Q: Which surface of the target does this nanobody cover?

A: The target is a DNA-binding protein from Bacilli, and the nanobody covers a helical face and the strands beside it, a mix of hydrophobic and charged side chains. Every structure and outcome here is computed, not measured.

Q: Here are the sequences, each numbered sequentially rather than by an antibody scheme.

Target: MMLLPIRSRVLHFIATEKSAHITEVMAGLEADYGSERQFTRANFVEHLLSLKENGLIDEESHLMTEEGDLQIVYAINDEGINTINKYLPKKWRLNG

Starting binder: EVQLVESGGGLVQAGGSLRLSCVASGITISDSIMAWYRQPPGNERDWVATISERYITYADSVKGRFTVSRDNAKNTLYLQMNSLEPEDTATYYCWDYRRGIWGQGTLVTVSS

Here is the predicted structure of the unmutated complex.
């Protein structure tokens, strides 16, 4: 099948949106991955933190919802874009 | 196992100061996203501040009065609270973002 591994898809999503927090990432990926066991908030926290620890996205800001929920906004960086363009299949690449 | 233990709460007069501590085990605070929350008596839990590797952010109600810091050698997160007001009365909790773990809380009472 043509789906990316979910962590790679998280990276690609953030690259196309320029930045996103976990709620936006999960909403954006639900159509393709929402029925899978691994589609949990806990796993998405791990995906985002791993991508940040590997230097592919950066913390951009923190915001609070009106409900008092903390959201950490991650932004794509150059290394993240380079990783997509070097390692992802051609249909997913962002270079022209 | 991740465990967070808050301490340093107590009774203080308005205008006073307190420093809260949160000692962590099972995680390394230096590279963790951590937060302070507080729960006023009879009310919902409110966010106070967040610390990450790059940023420290504060709720508007505490900005300029509260300071978050950490001591990596002691694996301890601190909340320095100055110019305390009666509205700061609450149970204060530290929280680990990665696993969603809460401490047991420490009570701060600010009297007028």
């Amino acid at each position: 099948m043509m789906l990316l591994p979910i962590r790679s898809r998280v990276l690609h999503f953030i690259a196309t949106e320029k930045s996103a927090h976990i709620t936006e990432v999960m909403a954006g990926l639900e159509a393709d991955y929402g029925s899978e066991r691994q589609f949990t908030r806990a796993n998405f926290v791990e995906h985002l933190l791993s991508l940040k620890e590997n230097g592919l996205i950066d913390e951009e800001s923190h915001l609070m919802t009106e409900e008092g929920d903390l959201q950490i906004v991650y932004a794509i960086n150059d290394e993240g874009i380079n990783t997509i363009n070097k390692y992802l299949p051609k249909k997913w690449r962002l270079n022209g | 196992e991740v465990q967070l233990v808050e301490s340093g709460g107590g009774l203080v007069q308005a205008g006073g100061s307190l420093r809260l501590s949160c000692v962590a085990s099972g995680i390394t605070i230096s590279d963790s996203i951590m937060a302070w929350y507080r729960q006023p008596p009879g009310n919902e839990r409110d966010w106070v501040a967040t610390i990450s590797e790059r940023y420290i952010t504060y709720a508007d109600s505490v900005k300029g009065r509260f300071t978050v810091s950490r001591d990596n050698a002691k694996n301890t997160l601190y909340l320095q609270m100055n110019s305390l007001e009666p509205e700061d009365t609450a149970t204060y909790y530290c929280w680990d973002y990665r696993r969603g773990i809460w401490g047991q809380g420490t009570l701060v009472t600010v009297s007028s």

How do they meet?

A: In the binder's CDR1, Ile33 rests on target Ile72. In CDR2, Ser52 and Thr57 hydrogen-bond to target Glu59 and His62 respectively, and Glu53 pairs with target Lys52. In CDR3, Tyr97 lies against target Val45, Leu49 and Ile72, while Arg98 forms salt bridges with target Glu46 and Glu53.

Q: Gain, loss or no change from I33V, S52R, E53V and R54K?

A: A large predicted loss. The model no longer places the binder reliably. Val53 cannot keep the salt bridge to target Lys52, and Arg52 may crowd the serine's spot by target Glu59, but no mutation can be blamed alone.

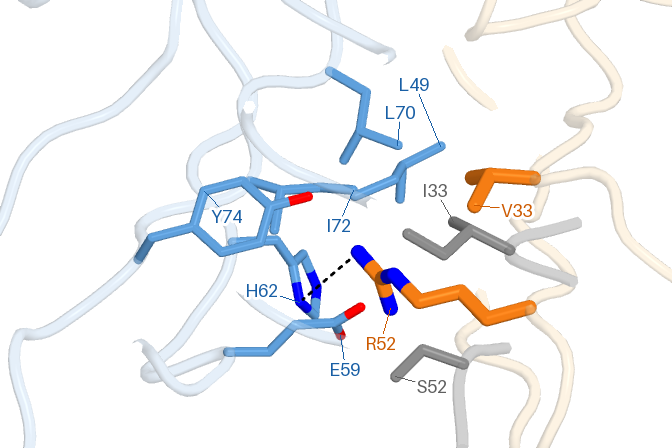
S52R and I33V near target Glu59 and Ile72, with old side chains gray, new ones orange and target residues blue. Dashes in these pictures mark polar contacts in a single prediction; the text counts only contacts that most of the models share.

Q: Is the set S52G, E53P, T57N and R98D beneficial, detrimental or neutral?

A: Highly detrimental in the prediction, so the start remains the running best. No dependable pose emerges. Asp98 puts a negative charge where arginine pairs with two target glutamates, so repulsion plausibly contributes.

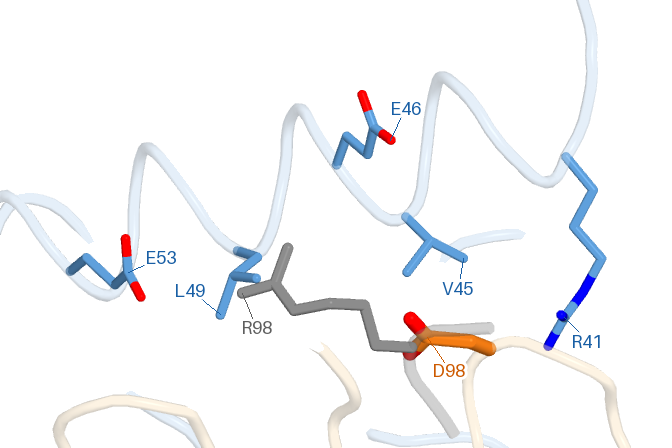
R98D with target Glu46, Leu49 and Glu53.

Q: Do I33R, S52Q, T57Y and Y97W tend to improve or spoil binding?

A: They are predicted to spoil it badly. All four side chains grow, at positions already touching target Ile72, Glu59 or His62. Crowding is possible, though there is no trustworthy pose to show it.

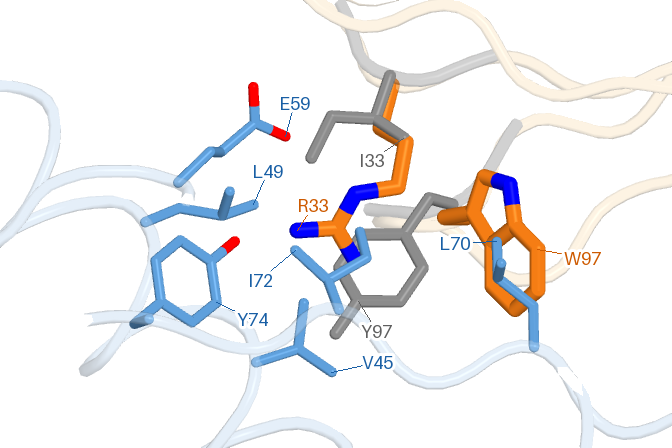
Y97W and I33R laid onto the earlier pose, near target Leu49 and Ile72.

Q: What is the impact of I33V, S52T, Y55F and R98Y on binding strength?

A: Predicted strength increases, and this becomes the running best. Tyr98 gives up arginine's salt bridges but keeps target Leu49, meets Lys52 and hydrogen-bonds to Glu59 and Tyr74. In CDR2, Phe55 extends the ring's contact from target Glu59 and Glu60 to Ser61 and His62, while Thr52 loses serine's hydrogen bond. Val33 stays on target Ile72. Aromatic packing may outweigh the lost bonds, but the credit belongs to the whole set.

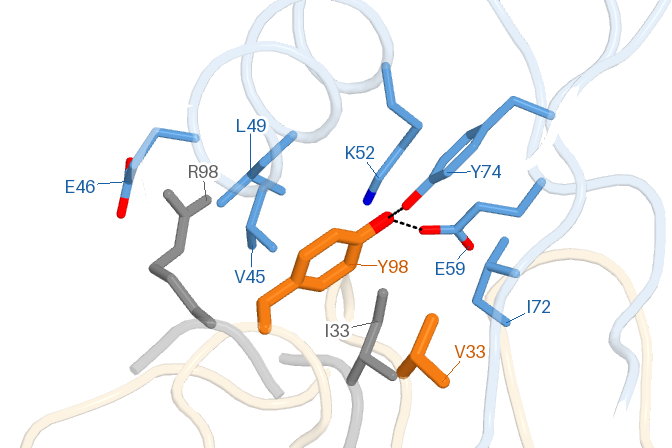
R98Y and I33V with target Leu49, Glu59, Ile72 and Tyr74.

Q: Do D31N, S32A, E53P and T57N strengthen the binder's hold?

A: Yes, greatly in the model, and all four carry forward. In CDR1, Asn31 keeps a backbone hydrogen bond to target Lys52 while shedding a negative charge near target Glu53. Pro53 sacrifices the salt bridge to target Lys52 but removes another negative charge, near target Glu59. Asn57 adds packing to the hydrogen bond with target His62, and Ala32 makes no lasting contact. Relief of repulsion is a likely contributor. E53P and T57N also appear in an earlier losing set, so a group's result need not describe each member.

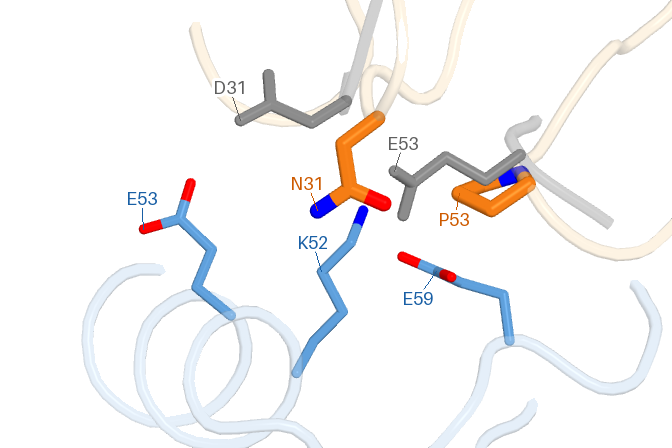
D31N and E53P with target Lys52, Glu53 and Glu59.

Q: Compared with the running best, does Y98S improve binding?

A: No, predicted binding declines sharply, and the pose becomes uncertain. Serine keeps a hydroxyl but is probably too short to reach target Glu59 and Tyr74, and it has no ring to cover Leu49.

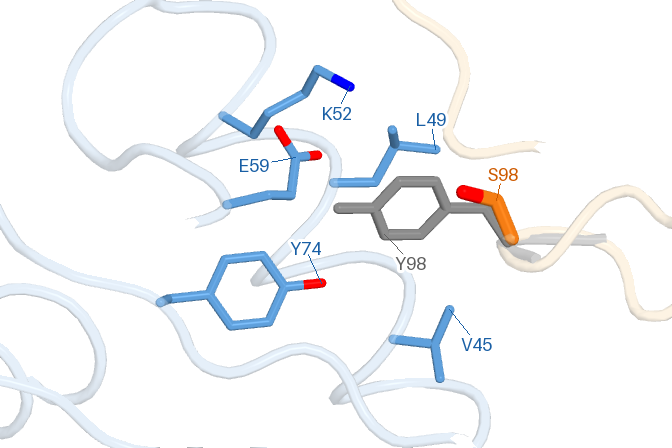
Y98S laid onto the earlier pose, near target Leu49, Glu59 and Tyr74.

Q: Gain, loss or no change from R99P?

A: A large computed loss, with no reliable placement. Arg99, in CDR3, has no steady target contact, so contacts don't explain this. Proline may distort the loop that presents binder Tyr97 and Tyr98.

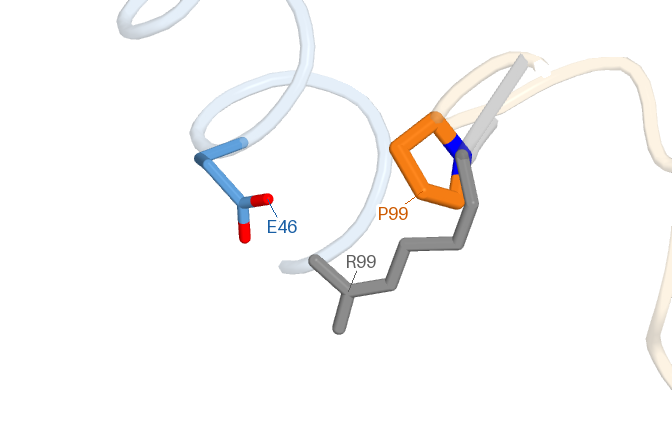
R99P laid onto the earlier pose, with target Glu46.

Q: Which label fits F55S: beneficial, detrimental or neutral?

A: Detrimental, by a wide predicted margin. Phe55 lies along target Glu59, Glu60 and Ser61, and with serine the model finds no convincing complex. The ring's broad cover of that strand seems important.

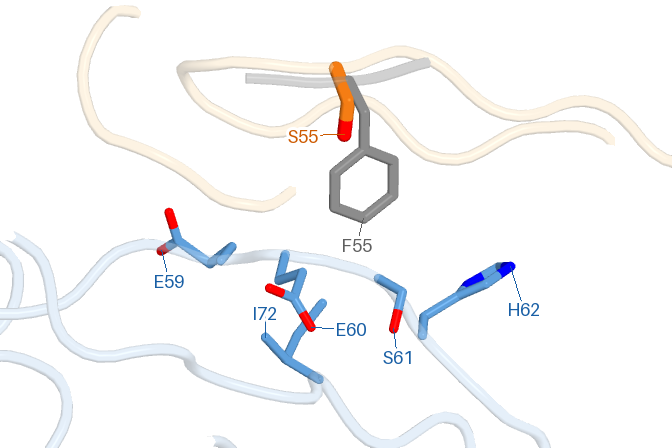
F55S laid onto the earlier pose, beside target Glu59 through His62.

Q: Does T50V tend to improve or spoil binding?

A: It improves predicted binding and joins the running best. In CDR2, Thr50 touches and hydrogen-bonds to target His62. Valine, similar in size, loses that bond but contacts both His62 and Leu70, suggesting that this spot prefers a methyl group to a hydroxyl.

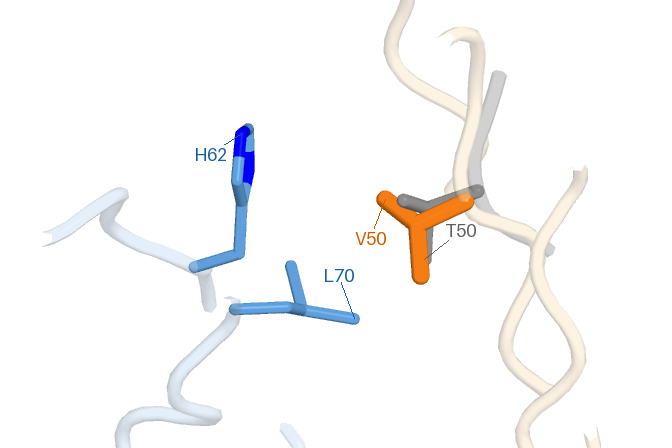
T50V with target His62 and Leu70.

Q: How do P53N, F55Y, N57K and Y98A affect binding strength?

A: Modelled strength falls steeply, leaving no clear pose. Ala98 cannot reproduce tyrosine's hydrogen bonds to target Glu59 and Tyr74. That echoes Y98S, although the three CDR2 mutations may also matter.

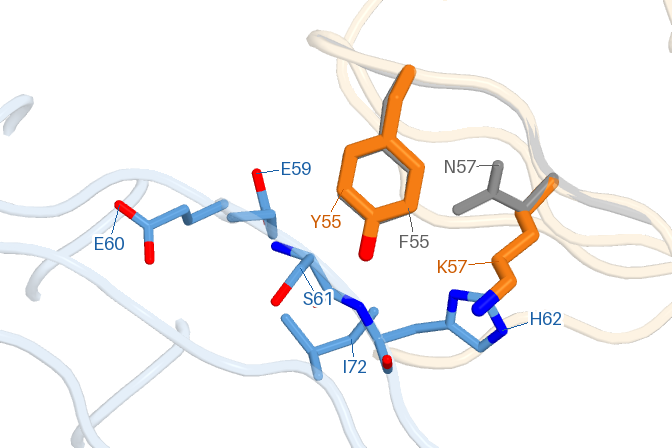
F55Y and N57K laid onto the earlier pose, beside target Glu59 through His62.

Q: Do N31G, V50T, T52S and N57K tighten the hold?

A: No, it is predicted to get much weaker. Thr50 loses target Leu70, and Ser52 only grazes target Glu59, where threonine packs. Lys57 hydrogen-bonds to the backbone of target His62, and Gly31 keeps the bond to target Lys52. The lost packing fits the T50V round, but may be only part of the cause.

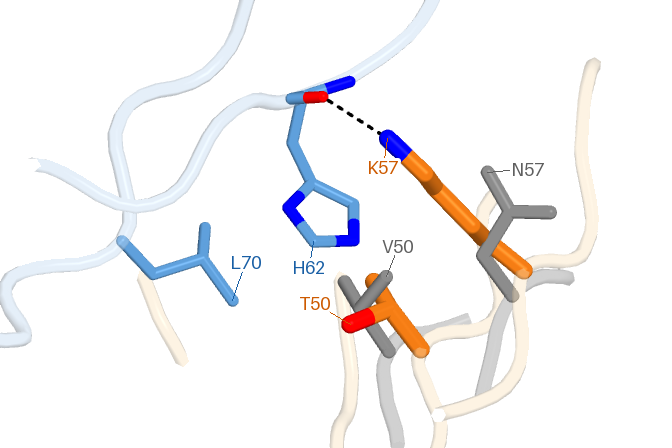
V50T and N57K with target His62 and Leu70.

Q: Does the R54P version bind better than the running best?

A: No, predicted binding declines greatly, and placement becomes doubtful. In the running best, Arg54 of CDR2 forms a salt bridge with target Asp58. Proline removes that charge and constrains the backbone, and either could be responsible.

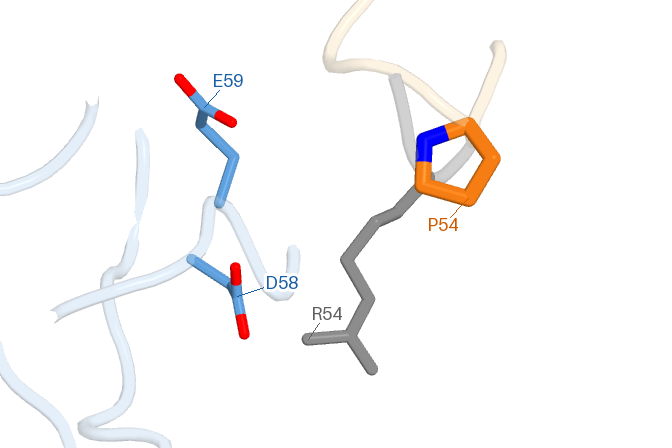
R54P laid onto the earlier pose, near target Asp58 and Glu59.

Q: Gain, loss or no change from N31P, V33H, F55L and Y98H?

A: A large predicted loss. The round alters contacts with target Lys52, Ile72, Glu59 and Tyr74 all at once, and without a credible pose the cause stays open.

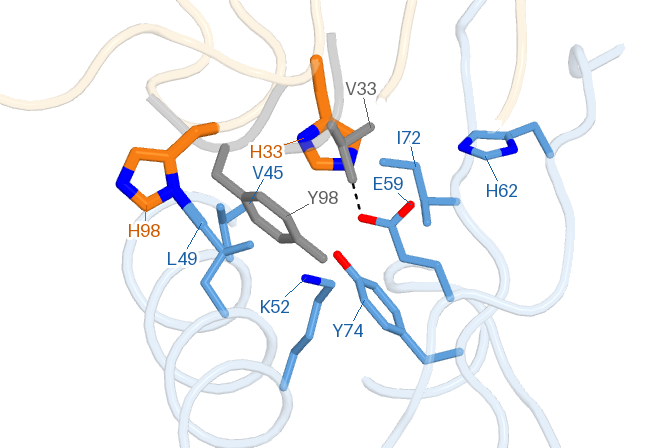
Y98H and V33H with target Leu49, Glu59, Ile72 and Tyr74.

Q: Are V33I, V50I, P53D and R54K together beneficial, detrimental or neutral?

A: Strongly detrimental in the model. Both isoleucines keep the valines' contacts. However, Asp53 brings negative charge back beside target Glu59, Lys54 loses the salt bridge to target Asp58, and binder Thr52 and Phe55 no longer pack against Glu59. Poorer charge matching is a reasonable inference.

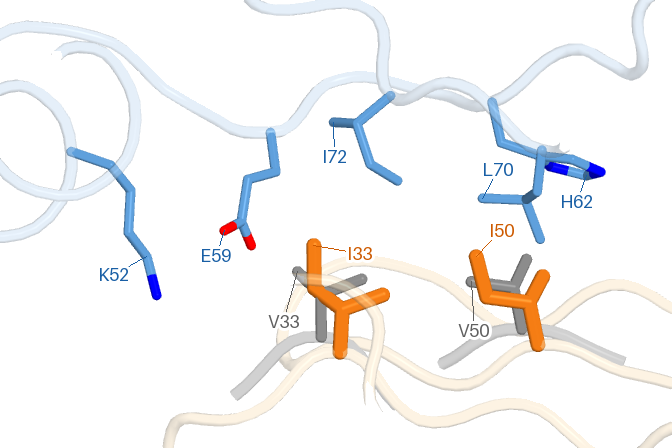
V50I and V33I with target Glu59, His62, Leu70 and Ile72.

Q: Do A35Y, P53E, Y97D and Y98R improve or spoil binding?

A: They spoil predicted binding severely, and the binder shifts. Asp97 loses tyrosine's packing on target Leu70, Gln71 and Ile72 and its hydrogen bond to the Ile72 backbone. Binder Arg98 and Glu53 regain their original salt bridges, though the latter again sits near target Glu59. Tyr35, in CDR1, bonds to the backbone of target Gly68, whereas alanine just brushes Leu70. The new polar contacts apparently cannot replace the lost ones.

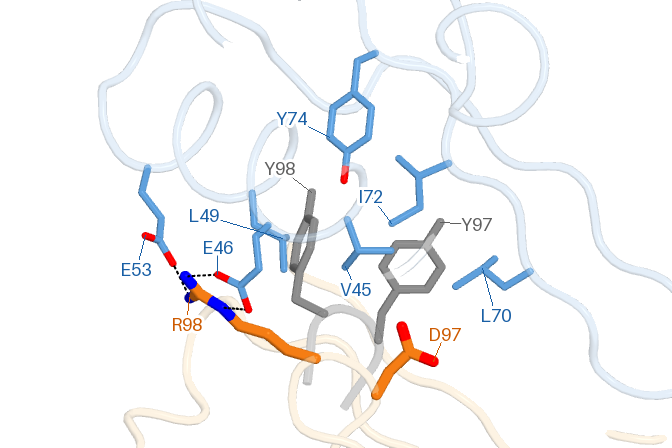
Y98R and Y97D with target Glu46, Glu53, Leu70 and Ile72.

Q: What do V33L, F55L, Y97R and Y98R do to binding strength?

A: Expected strength drops a long way, with no settled pose. Three aromatic rings that cover the target's strands and Leu49 disappear together, and added positive charge does not seem to compensate.

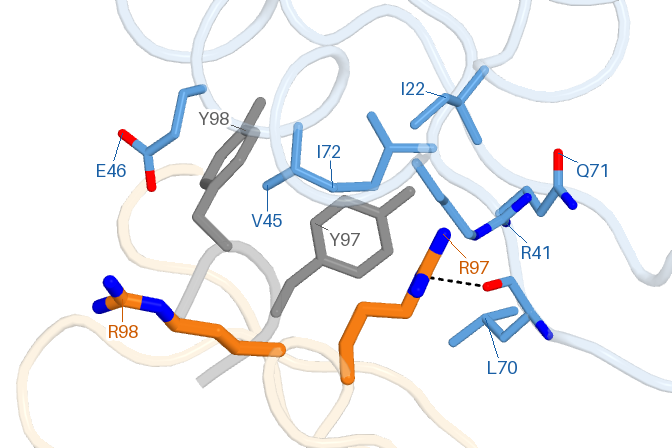
Y97R and Y98R with target Val45, Glu46, Leu70 and Ile72.

Q: Does Y98M strengthen the hold?

A: No, predicted binding gets weaker. Methionine nestles against target Val45, Leu48 and Leu49 but loses the hydrogen bonds to Glu59 and Tyr74. It costs less than serine, suggesting that hydrophobic bulk does part of tyrosine's job.

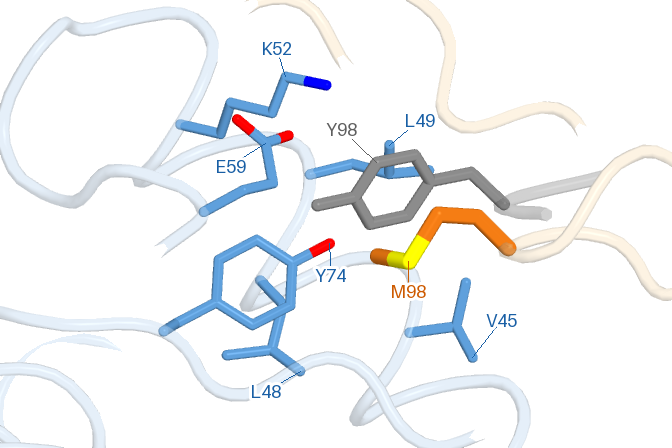
Y98M with target Val45, Leu48, Leu49, Glu59 and Tyr74.

Q: Which design is best overall?

A: The one carrying D31N, S32A, I33V, T50V, S52T, E53P, Y55F, T57N and R98Y. It is predicted to be far better than the start, with a confidently modelled interface.

Final binder: EVQLVESGGGLVQAGGSLRLSCVASGITISNAVMAWYRQPPGNERDWVAVITPRFINYADSVKGRFTVSRDNAKNTLYLQMNSLEPEDTATYYCWDYYRGIWGQGTLVTVSS

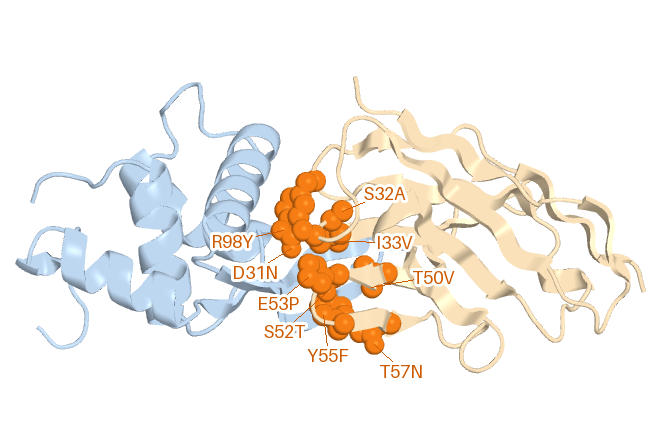
The final complex, with the target pale blue, the binder pale orange and side chains that differ from the start as orange spheres.

Q: What does this target want from a binder?

A: The predictions favor three aromatic residues: Tyr98 covering target Leu49 and bonding to Glu59 and Tyr74, Phe55 along target Glu59 to His62, and Tyr97 on target Leu70 to Ile72. Single mutations support the first two, while Tyr97 changes only in groups.

Around them, the predictions favor a small hydrophobic residue at binder position 50 and arginine at 54, facing target Asp58. With less direct evidence, they favor compact Val33 and Thr52, Asn57 against target His62, and neutral residues at binder positions 31 and 53. They argue against acidic side chains near the target's glutamates, trading aromatic rings for small or charged groups, and proline at binder position 54 or 99.